The target was a DUF3253 domain-containing protein from Acidobacteriaceae: MKREESTIRATILHLLKQRGEGKTICPSEVARAIAGDTRSDWEPWMEPIRNVAAGMADEGRLQITQRGHPVNAATAKGPIRLRLP

The starting antibody Fv had a heavy chain (HC) and a light chain (LC), each numbered sequentially: VH: QVQLVQSGAEVKKPGSSVKVSCKASGGIFGILQLSWVRQAPGQGLEWMGGINLVLGTTNYAQKFQGRVTITADESTSTAYMELSSLRSEDTAVYYCARIDFVDTDEDSDRPNLEIIWGQGTTVTVSS VL: QSALTQPASVSASPGQSITISCTGTSSDLRDYDSVSWYQQHPGKAPKLLIFDDSRRPSGVSHRFSGSKSGNTASLTISGLQAEDEADYYCSSGLSGNIRVFGTGTKVTVL

Predicted structure:
Amino acid sequence: MKREESTIRATILHLLKQRGEGKTICPSEVARAIAGDTRSDWEPWMEPIRNVAAGMADEGRLQITQRGHPVNAATAKGPIRLRLP
Amino acid sequence: QVQLVQSGAEVKKPGSSVKVSCKASGGIFGILQLSWVRQAPGQGLEWMGGINLVLGTTNYAQKFQGRVTITADESTSTAYMELSSLRSEDTAVYYCARIDFVDTDEDSDRPNLEIIWGQGTTVTVSS
Amino acid sequence: QSALTQPASVSASPGQSITISCTGTSSDLRDYDSVSWYQQHPGKAPKLLIFDDSRRPSGVSHRFSGSKSGNTASLTISGLQAEDEADYYCSSGLSGNIRVFGTGTKVTVL
Repeated sequence: MKREESTIRATILHLLKQRGEGKTICPSEVARAIAGDTRSDWEPWMEPIRNVAAGMADEGRLQITQRGHPVNAATAKGPIRLRLP
Repeated sequence: QVQLVQSGAEVKKPGSSVKVSCKASGGIFGILQLSWVRQAPGQGLEWMGGINLVLGTTNYAQKFQGRVTITADESTSTAYMELSSLRSEDTAVYYCARIDFVDTDEDSDRPNLEIIWGQGTTVTVSS
Repeated sequence: QSALTQPASVSASPGQSITISCTGTSSDLRDYDSVSWYQQHPGKAPKLLIFDDSRRPSGVSHRFSGSKSGNTASLTISGLQAEDEADYYCSSGLSGNIRVFGTGTKVTVL
């Protein structure tokens, strides 16, 4: 859990930094970067990534959006995007 | 844009080793996946193995297990593939290929992808 | 053991549509993961046409479409043009972050 969480956090921040200020990534980019591009390998990472992203948002280290609008990760349904605050 | 530039052609004797380099120009390196794919003359594409730059782990096709070693040097944005115990059947063009994630519309839950290919490195194994 | 089988060749006249199949062949594997399709002209590196079964990268013509049902994926080229004459490969991931390419299909434009 702690090693997995720290890997997810580092990957999120690295990808956002490469993407550039003001831009977003989706959680499946994080999953593919960690686990590779085989669906059966990366798809199980989606829930842990969403949970870690929600925690980062609570800490003010990340914004979670849908269709360009900030959302609450705990109540949001469907696809989300991740962005630097 | 990112380009992958591979080392030049090699002529090798059976039983020797070859090490092909693949440098990402444009300064982009990091946690992307990079694969090595070869193509013997007149033959199809054959995946040899890859490296996950996030975890530093490698995976190899069973056919090449024990003969291939893939490494990366993040400081120079260069990956390497070394194939040992060369045989004439190893004569091929060797490609490196990297998956890049491309910015997508805000409503997508899936990345857009590009595959960046190196120009290929011809390795000829002959007596 | 693990392989993706494609027809060796397909031909059609300009303006027609063709479909290239890609079928998993393994005694213990029934499904392949997400399928990609590549186009390769002679002497050149492959070019990605389709990823995640049916998605097109930026800059790839809408004449190319991909689909997957069960253990078979398909690439369709509509409005066939002379420049579409090339070799085409499917590819898929297997468990353990292993990749496999299909046997390849030569497309000839008559």

Every structure and effect on binding here was a computational prediction, and none was measured.

The first mutant carried HC Leu55Asn and HC Ser108Asp. The leucine had grazed target Thr7 and Ile34, and the serine's backbone had hydrogen-bonded to target Arg81. This mutant was predicted to bind about as avidly as the starting design, which remained the template, our best design so far. The asparagine still brushed target Ile34, and the aspartate kept the backbone bond, which presumably did not require serine.

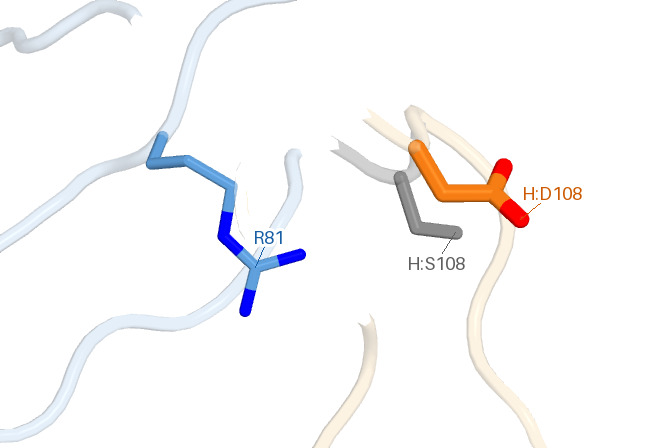
HC Ser108Asp beside target Arg81, with the old side chain gray, the new one orange and the target residue blue. Only one of the repeated predictions is pictured each time, with dashes for its possible hydrogen bonds; only those that persist from model to model count as bonds in the text.

Next came HC Gly30Glu, at a glycine that had skimmed target His14 and Gln18. With this replacement present, the modelled hold tightened, and the mutant became the template. The glutamate lay against target His14, probably supplying contact surface that glycine lacked. Elsewhere, HC Gln33 gained hydrogen bonds to the target backbone, and LC Asp33 a salt bridge with target Arg39.

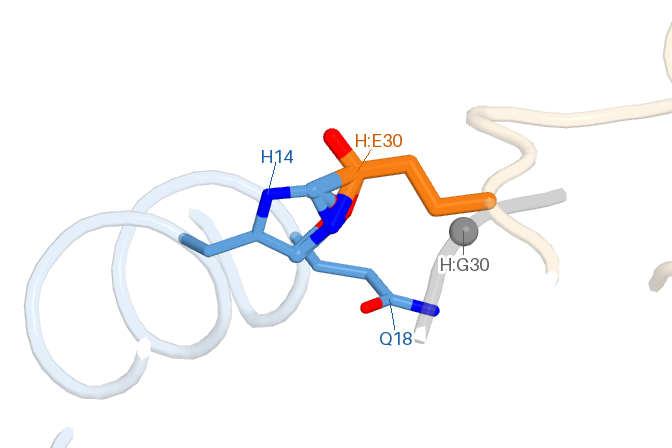
HC Gly30Glu with target His14 and Gln18.

HC Leu32Phe and HC Gln33His arrived together. The leucine had lightly touched target His14 and Ala33, while the glutamine had bonded to the backbone of target Arg32 and Ala33. The predicted grip tightened, and both replacements joined the template. The phenylalanine made only glancing contacts, now including target Leu15 and Gln18. The histidine kept the bond to target Ala33 and settled against target Ala35 and Gly36. A flat, hydrogen-bonding ring may suit such small residues, though neither replacement could be credited alone.

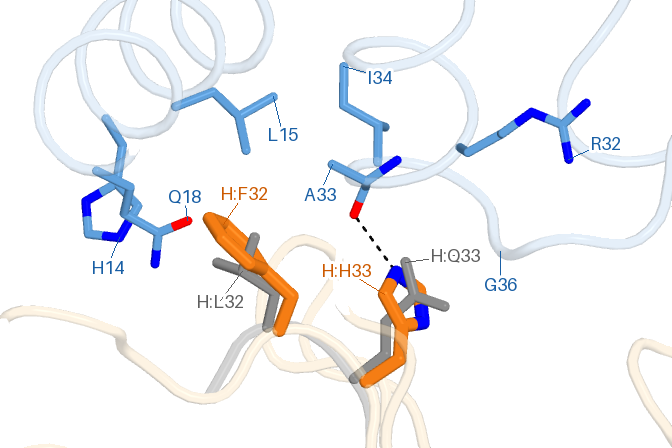
HC Gln33His and HC Leu32Phe with target His14, Leu15, Gln18, Arg32, Ala33, Ile34 and Gly36.

Now consider HC Val54Tyr with HC Phe101Val. The valine had rested on target Ile34, and the phenylalanine on target Glu29, Arg32 and Ala33. Relative to the template, computed affinity was sharply lowered. The tyrosine met target Ala10 instead, the new valine reached only target Glu29, and HC Asp103 lost its salt bridge to target Lys23. Disturbing the packing along the target's helix at two places likely explained the drop.

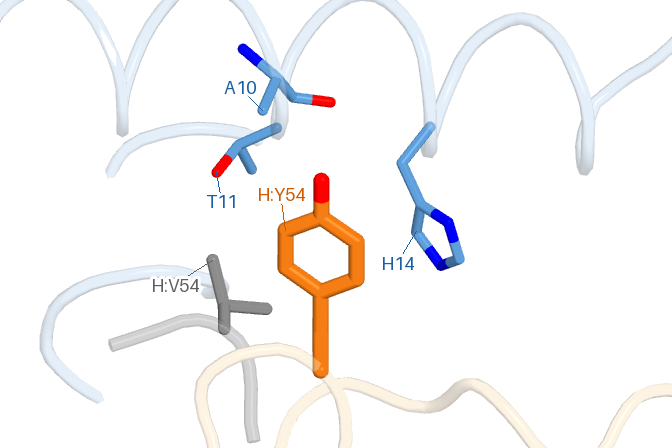
HC Val54Tyr with target Ala10, Thr11 and His14, the old binder superimposed on the new pose.

Another mutant combined HC Asn112Gly and LC Ser95Gly, where neither old residue had steadily contacted the target. Following these replacements, the binder was expected to bind more tightly, and it became the template. HC Gly112 still made no stable contact, and LC Gly95 only brushed target Thr38, Ser40 and Asp41. HC His33 gained a bond to the backbone of target Arg32, while HC Pro111 left target Cys26. Perhaps glycine let one or both loops settle better, but the direct contacts explained little.

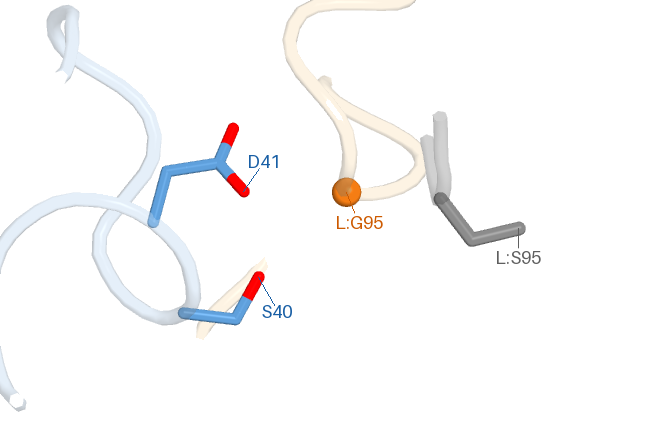
LC Ser95Gly with target Ser40 and Asp41.

Then came HC Glu106Asp and LC Tyr32His. The glutamate had both leaned on and hydrogen-bonded to target Thr24, while the tyrosine had no lasting target partner. The predicted status was affinity roughly retained, and the template stood. The shorter aspartate kept the bond without the packing, and the histidine's backbone bonded to target Arg39. HC Glu30 and LC Ser34 lost hydrogen bonds, so gains and losses may have balanced.

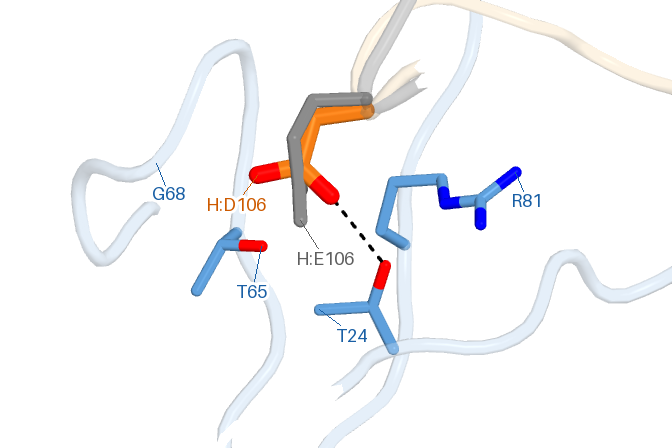
HC Glu106Asp with target Thr24, Thr65, Gly68 and Arg81.

The next pair was HC His33Arg and HC Leu55Phe. The histidine had bonded to the backbone of target Arg32, Ala33 and Gly36, and the leucine now lay against target Ile34. This mutant was predicted to bind less avidly than the template. The arginine still touched target Gly36 but bonded only to the backbone of target Ala35. The phenylalanine turned to target Thr7, and HC Val54 also left target Ile34. Either the lost backbone bonds or the lost hydrophobic packing could have been responsible.

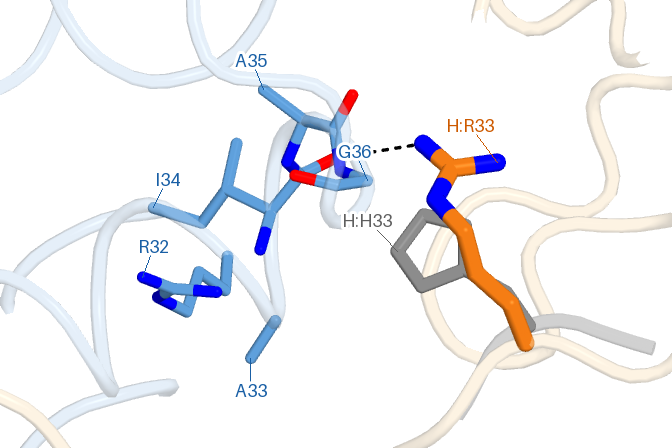
HC His33Arg with target Arg32 through Gly36.

HC Asp109Gly was tried with LC Asn97Arg. The aspartate had rested against target Pro79, and the asparagine had bonded to the backbone of target Ala35. With both replacements present, the modelled hold loosened. Those two contacts vanished, although the new residues kept their own backbone bonds to target Ser28 and Asp41, respectively. That suggested that at least one of the original side chains mattered.

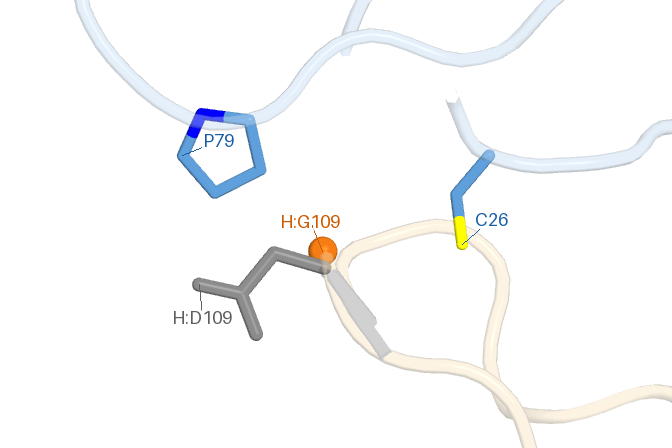
HC Asp109Gly with target Cys26 and Pro79.

HC Glu106Asp then appeared alone, shortening the side chain that met target Thr24. The predicted grip neither tightened nor loosened appreciably, and the template kept its glutamate. Again the hydrogen bond survived and the packing did not, so that packing seemed to contribute little.

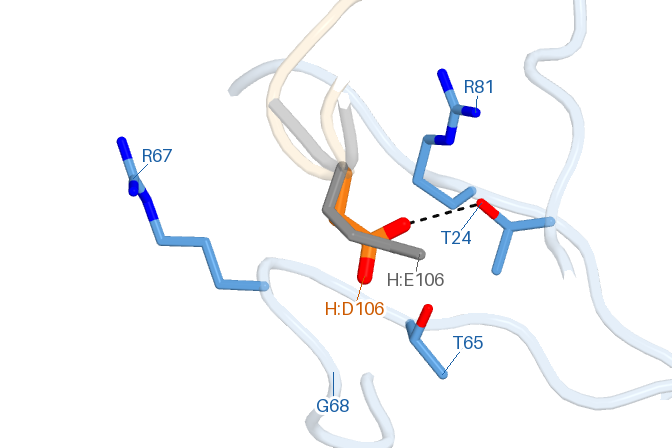
HC Glu106Asp with target Thr24, Thr65, Arg67, Gly68 and Arg81.

Consider next LC Gly93Ile, at a glycine that had just reached target Thr38. Computed affinity was lowered relative to the template. The isoleucine pressed against target Asp37, and HC Ile28 and HC Phe101 gained contacts. However, HC Glu30 lost its bond to target His14, and HC His33 lost its contacts with target Arg32 and Ala35. Added bulk here apparently shifted the fit across both chains.

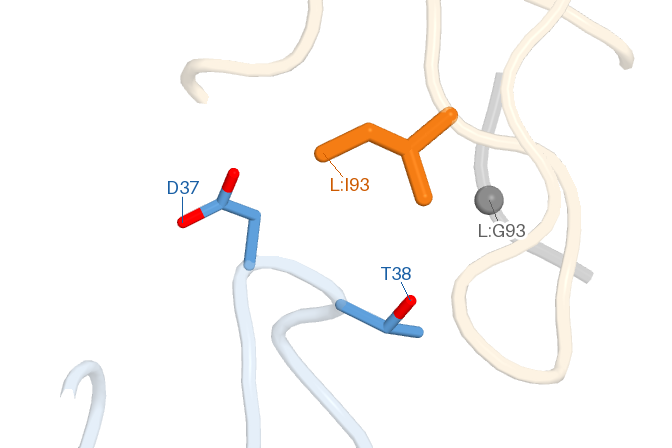
LC Gly93Ile with target Asp37 and Thr38.

LC Gly93Trp changed that same glycine, alongside HC Ile31Phe, whose isoleucine had sat against target His14. Following these replacements, the binder was expected to bind less tightly than the template. The tryptophan covered target Asp37 and Thr38, and the phenylalanine added target Ala10, yet HC His33 again lost part of its hold. The phenylalanine's share was unknown, but both bulky replacements of LC Gly93 pointed toward crowding.

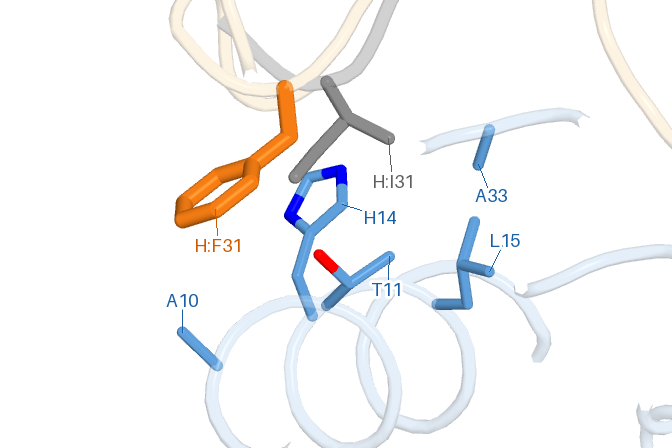
HC Ile31Phe with target Ala10, Thr11, His14, Leu15 and Ala33.

LC Gly95Asp and LC Asn97Leu came next. The glycine had skimmed target Thr38, Ser40 and Asp41, and the asparagine had bonded to target Ala35 and Asp41. The predicted status was affinity greatly diminished versus the template. The aspartate found no steady partner, the leucine lost both bonds, and HC Glu30 and HC His33 lost bonds too. Leucine's side chain cannot hydrogen-bond, and the new acid may have been repelled by target Asp41, though these effects could not be separated.

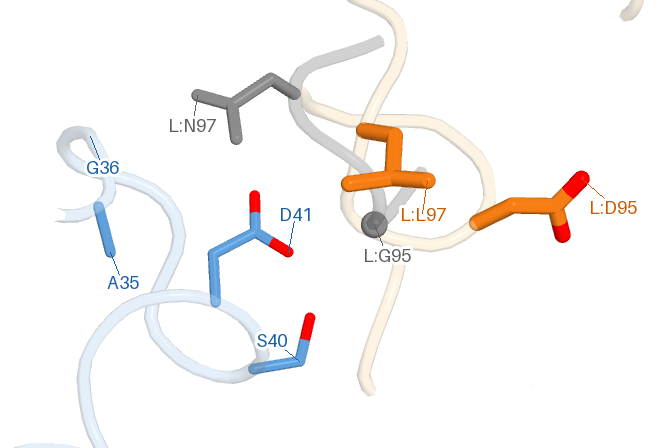
LC Asn97Leu and LC Gly95Asp with target Ala35, Gly36, Ser40 and Asp41.

Another mutant paired HC Ser108Thr with LC Tyr32Ala. The serine's backbone had bonded to target Arg81, while the tyrosine had made no consistent target contact. This binder was predicted to bind less avidly than the template. The threonine kept the bond and the alanine found no partner, so the local contacts offered no explanation. HC His33 lost two bonds to the target backbone, hinting at an indirect shift.

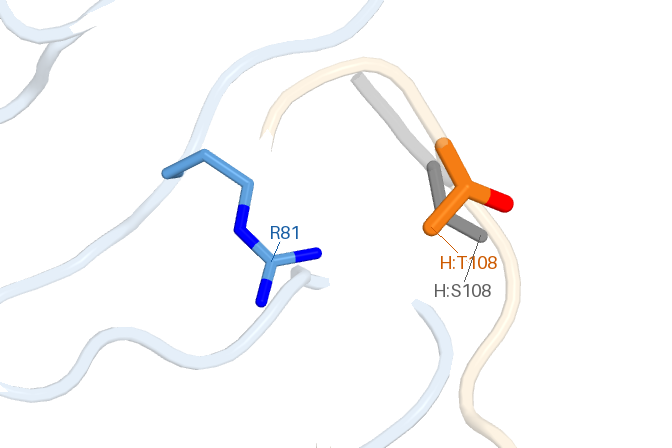
HC Ser108Thr with target Arg81.

HC Val54Ile was combined with LC Arg99Leu. The valine had lain on target Ile34, and the arginine had hydrogen-bonded to target Thr38. With this pair present, the modelled hold loosened. The isoleucine reached both target Ala33 and Ile34, but the leucine merely grazed target Thr38, and HC His33 again lost two bonds. The extra hydrophobic contact seemingly failed to offset the disturbed polar ones.

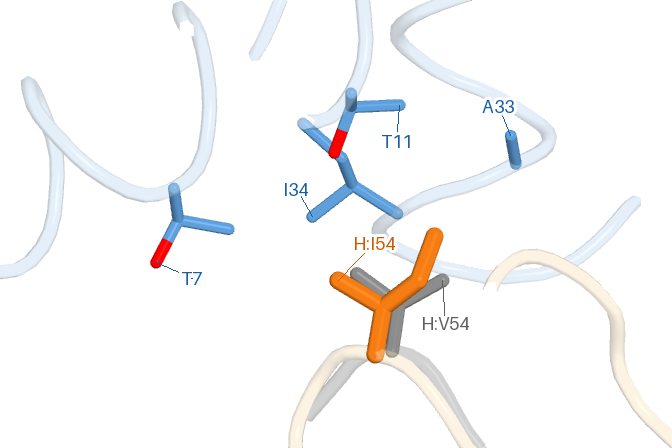
HC Val54Ile with target Thr7, Thr11, Ala33 and Ile34.

LC Tyr32His was also tried alone, replacing the tyrosine that had no steady target partner. The predicted grip stayed about the same, and the template was unchanged. The histidine lay against target Thr38 and bonded to target Ser40 and, backbone to backbone, to target Arg39. LC Asp33 gained a salt bridge, but HC Glu30 and LC Arg99 lost their hydrogen bonds, in what looked like an even trade.

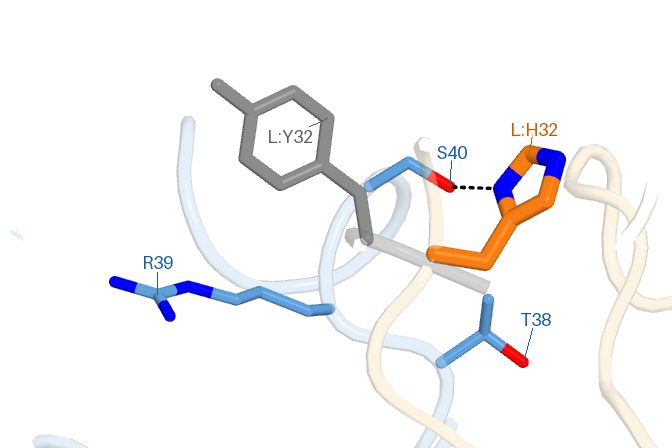
LC Tyr32His with target Thr38, Arg39 and Ser40.

The best design overall therefore carried HC Gly30Glu, HC Leu32Phe, HC Gln33His, HC Asn112Gly and LC Ser95Gly. It was predicted to bind far better than the start, through a confidently modelled interface, and its sequence was: VH: QVQLVQSGAEVKKPGSSVKVSCKASGGIFEIFHLSWVRQAPGQGLEWMGGINLVLGTTNYAQKFQGRVTITADESTSTAYMELSSLRSEDTAVYYCARIDFVDTDEDSDRPGLEIIWGQGTTVTVSS VL: QSALTQPASVSASPGQSITISCTGTSSDLRDYDSVSWYQQHPGKAPKLLIFDDSRRPSGVSHRFSGSKSGNTASLTISGLQAEDEADYYCSSGLGGNIRVFGTGTKVTVL

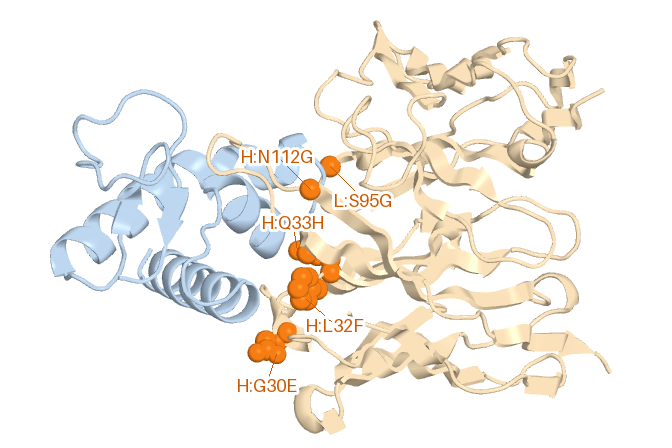
The final complex, with the target pale blue, the binder pale orange and the side chains that differ from the start as orange spheres.

So what did this target want? The predictions favored histidine at HC 33, bonding to the backbone between target Arg32 and Gly36, together with phenylalanine at HC 32 and a glutamate at HC 30 against target His14. They favored keeping HC Val54 and HC Leu55 on target Ile34, and the broad ring of HC Phe101 across target Glu29, Arg32 and Ala33. In the preferred model, acids met the target's basic residues: HC Asp103 paired with Arg19 and Lys23, HC Asp107 with Arg67, and LC Asp52 with Arg32, although none of these acids was varied. Either acid served at HC 106.

The predictions also favored glycines at LC 93, LC 95 and HC 112, and the hydrogen-bonding side chains of LC Asn97 and LC Arg99. They disfavored bulk at LC 93 and, judging only from paired replacements, enlarging HC Val54, shrinking HC Phe101 or replacing LC Asn97. Above all, they tended to disfavor new contacts that came at the cost of the bonds between HC His33 and the target backbone.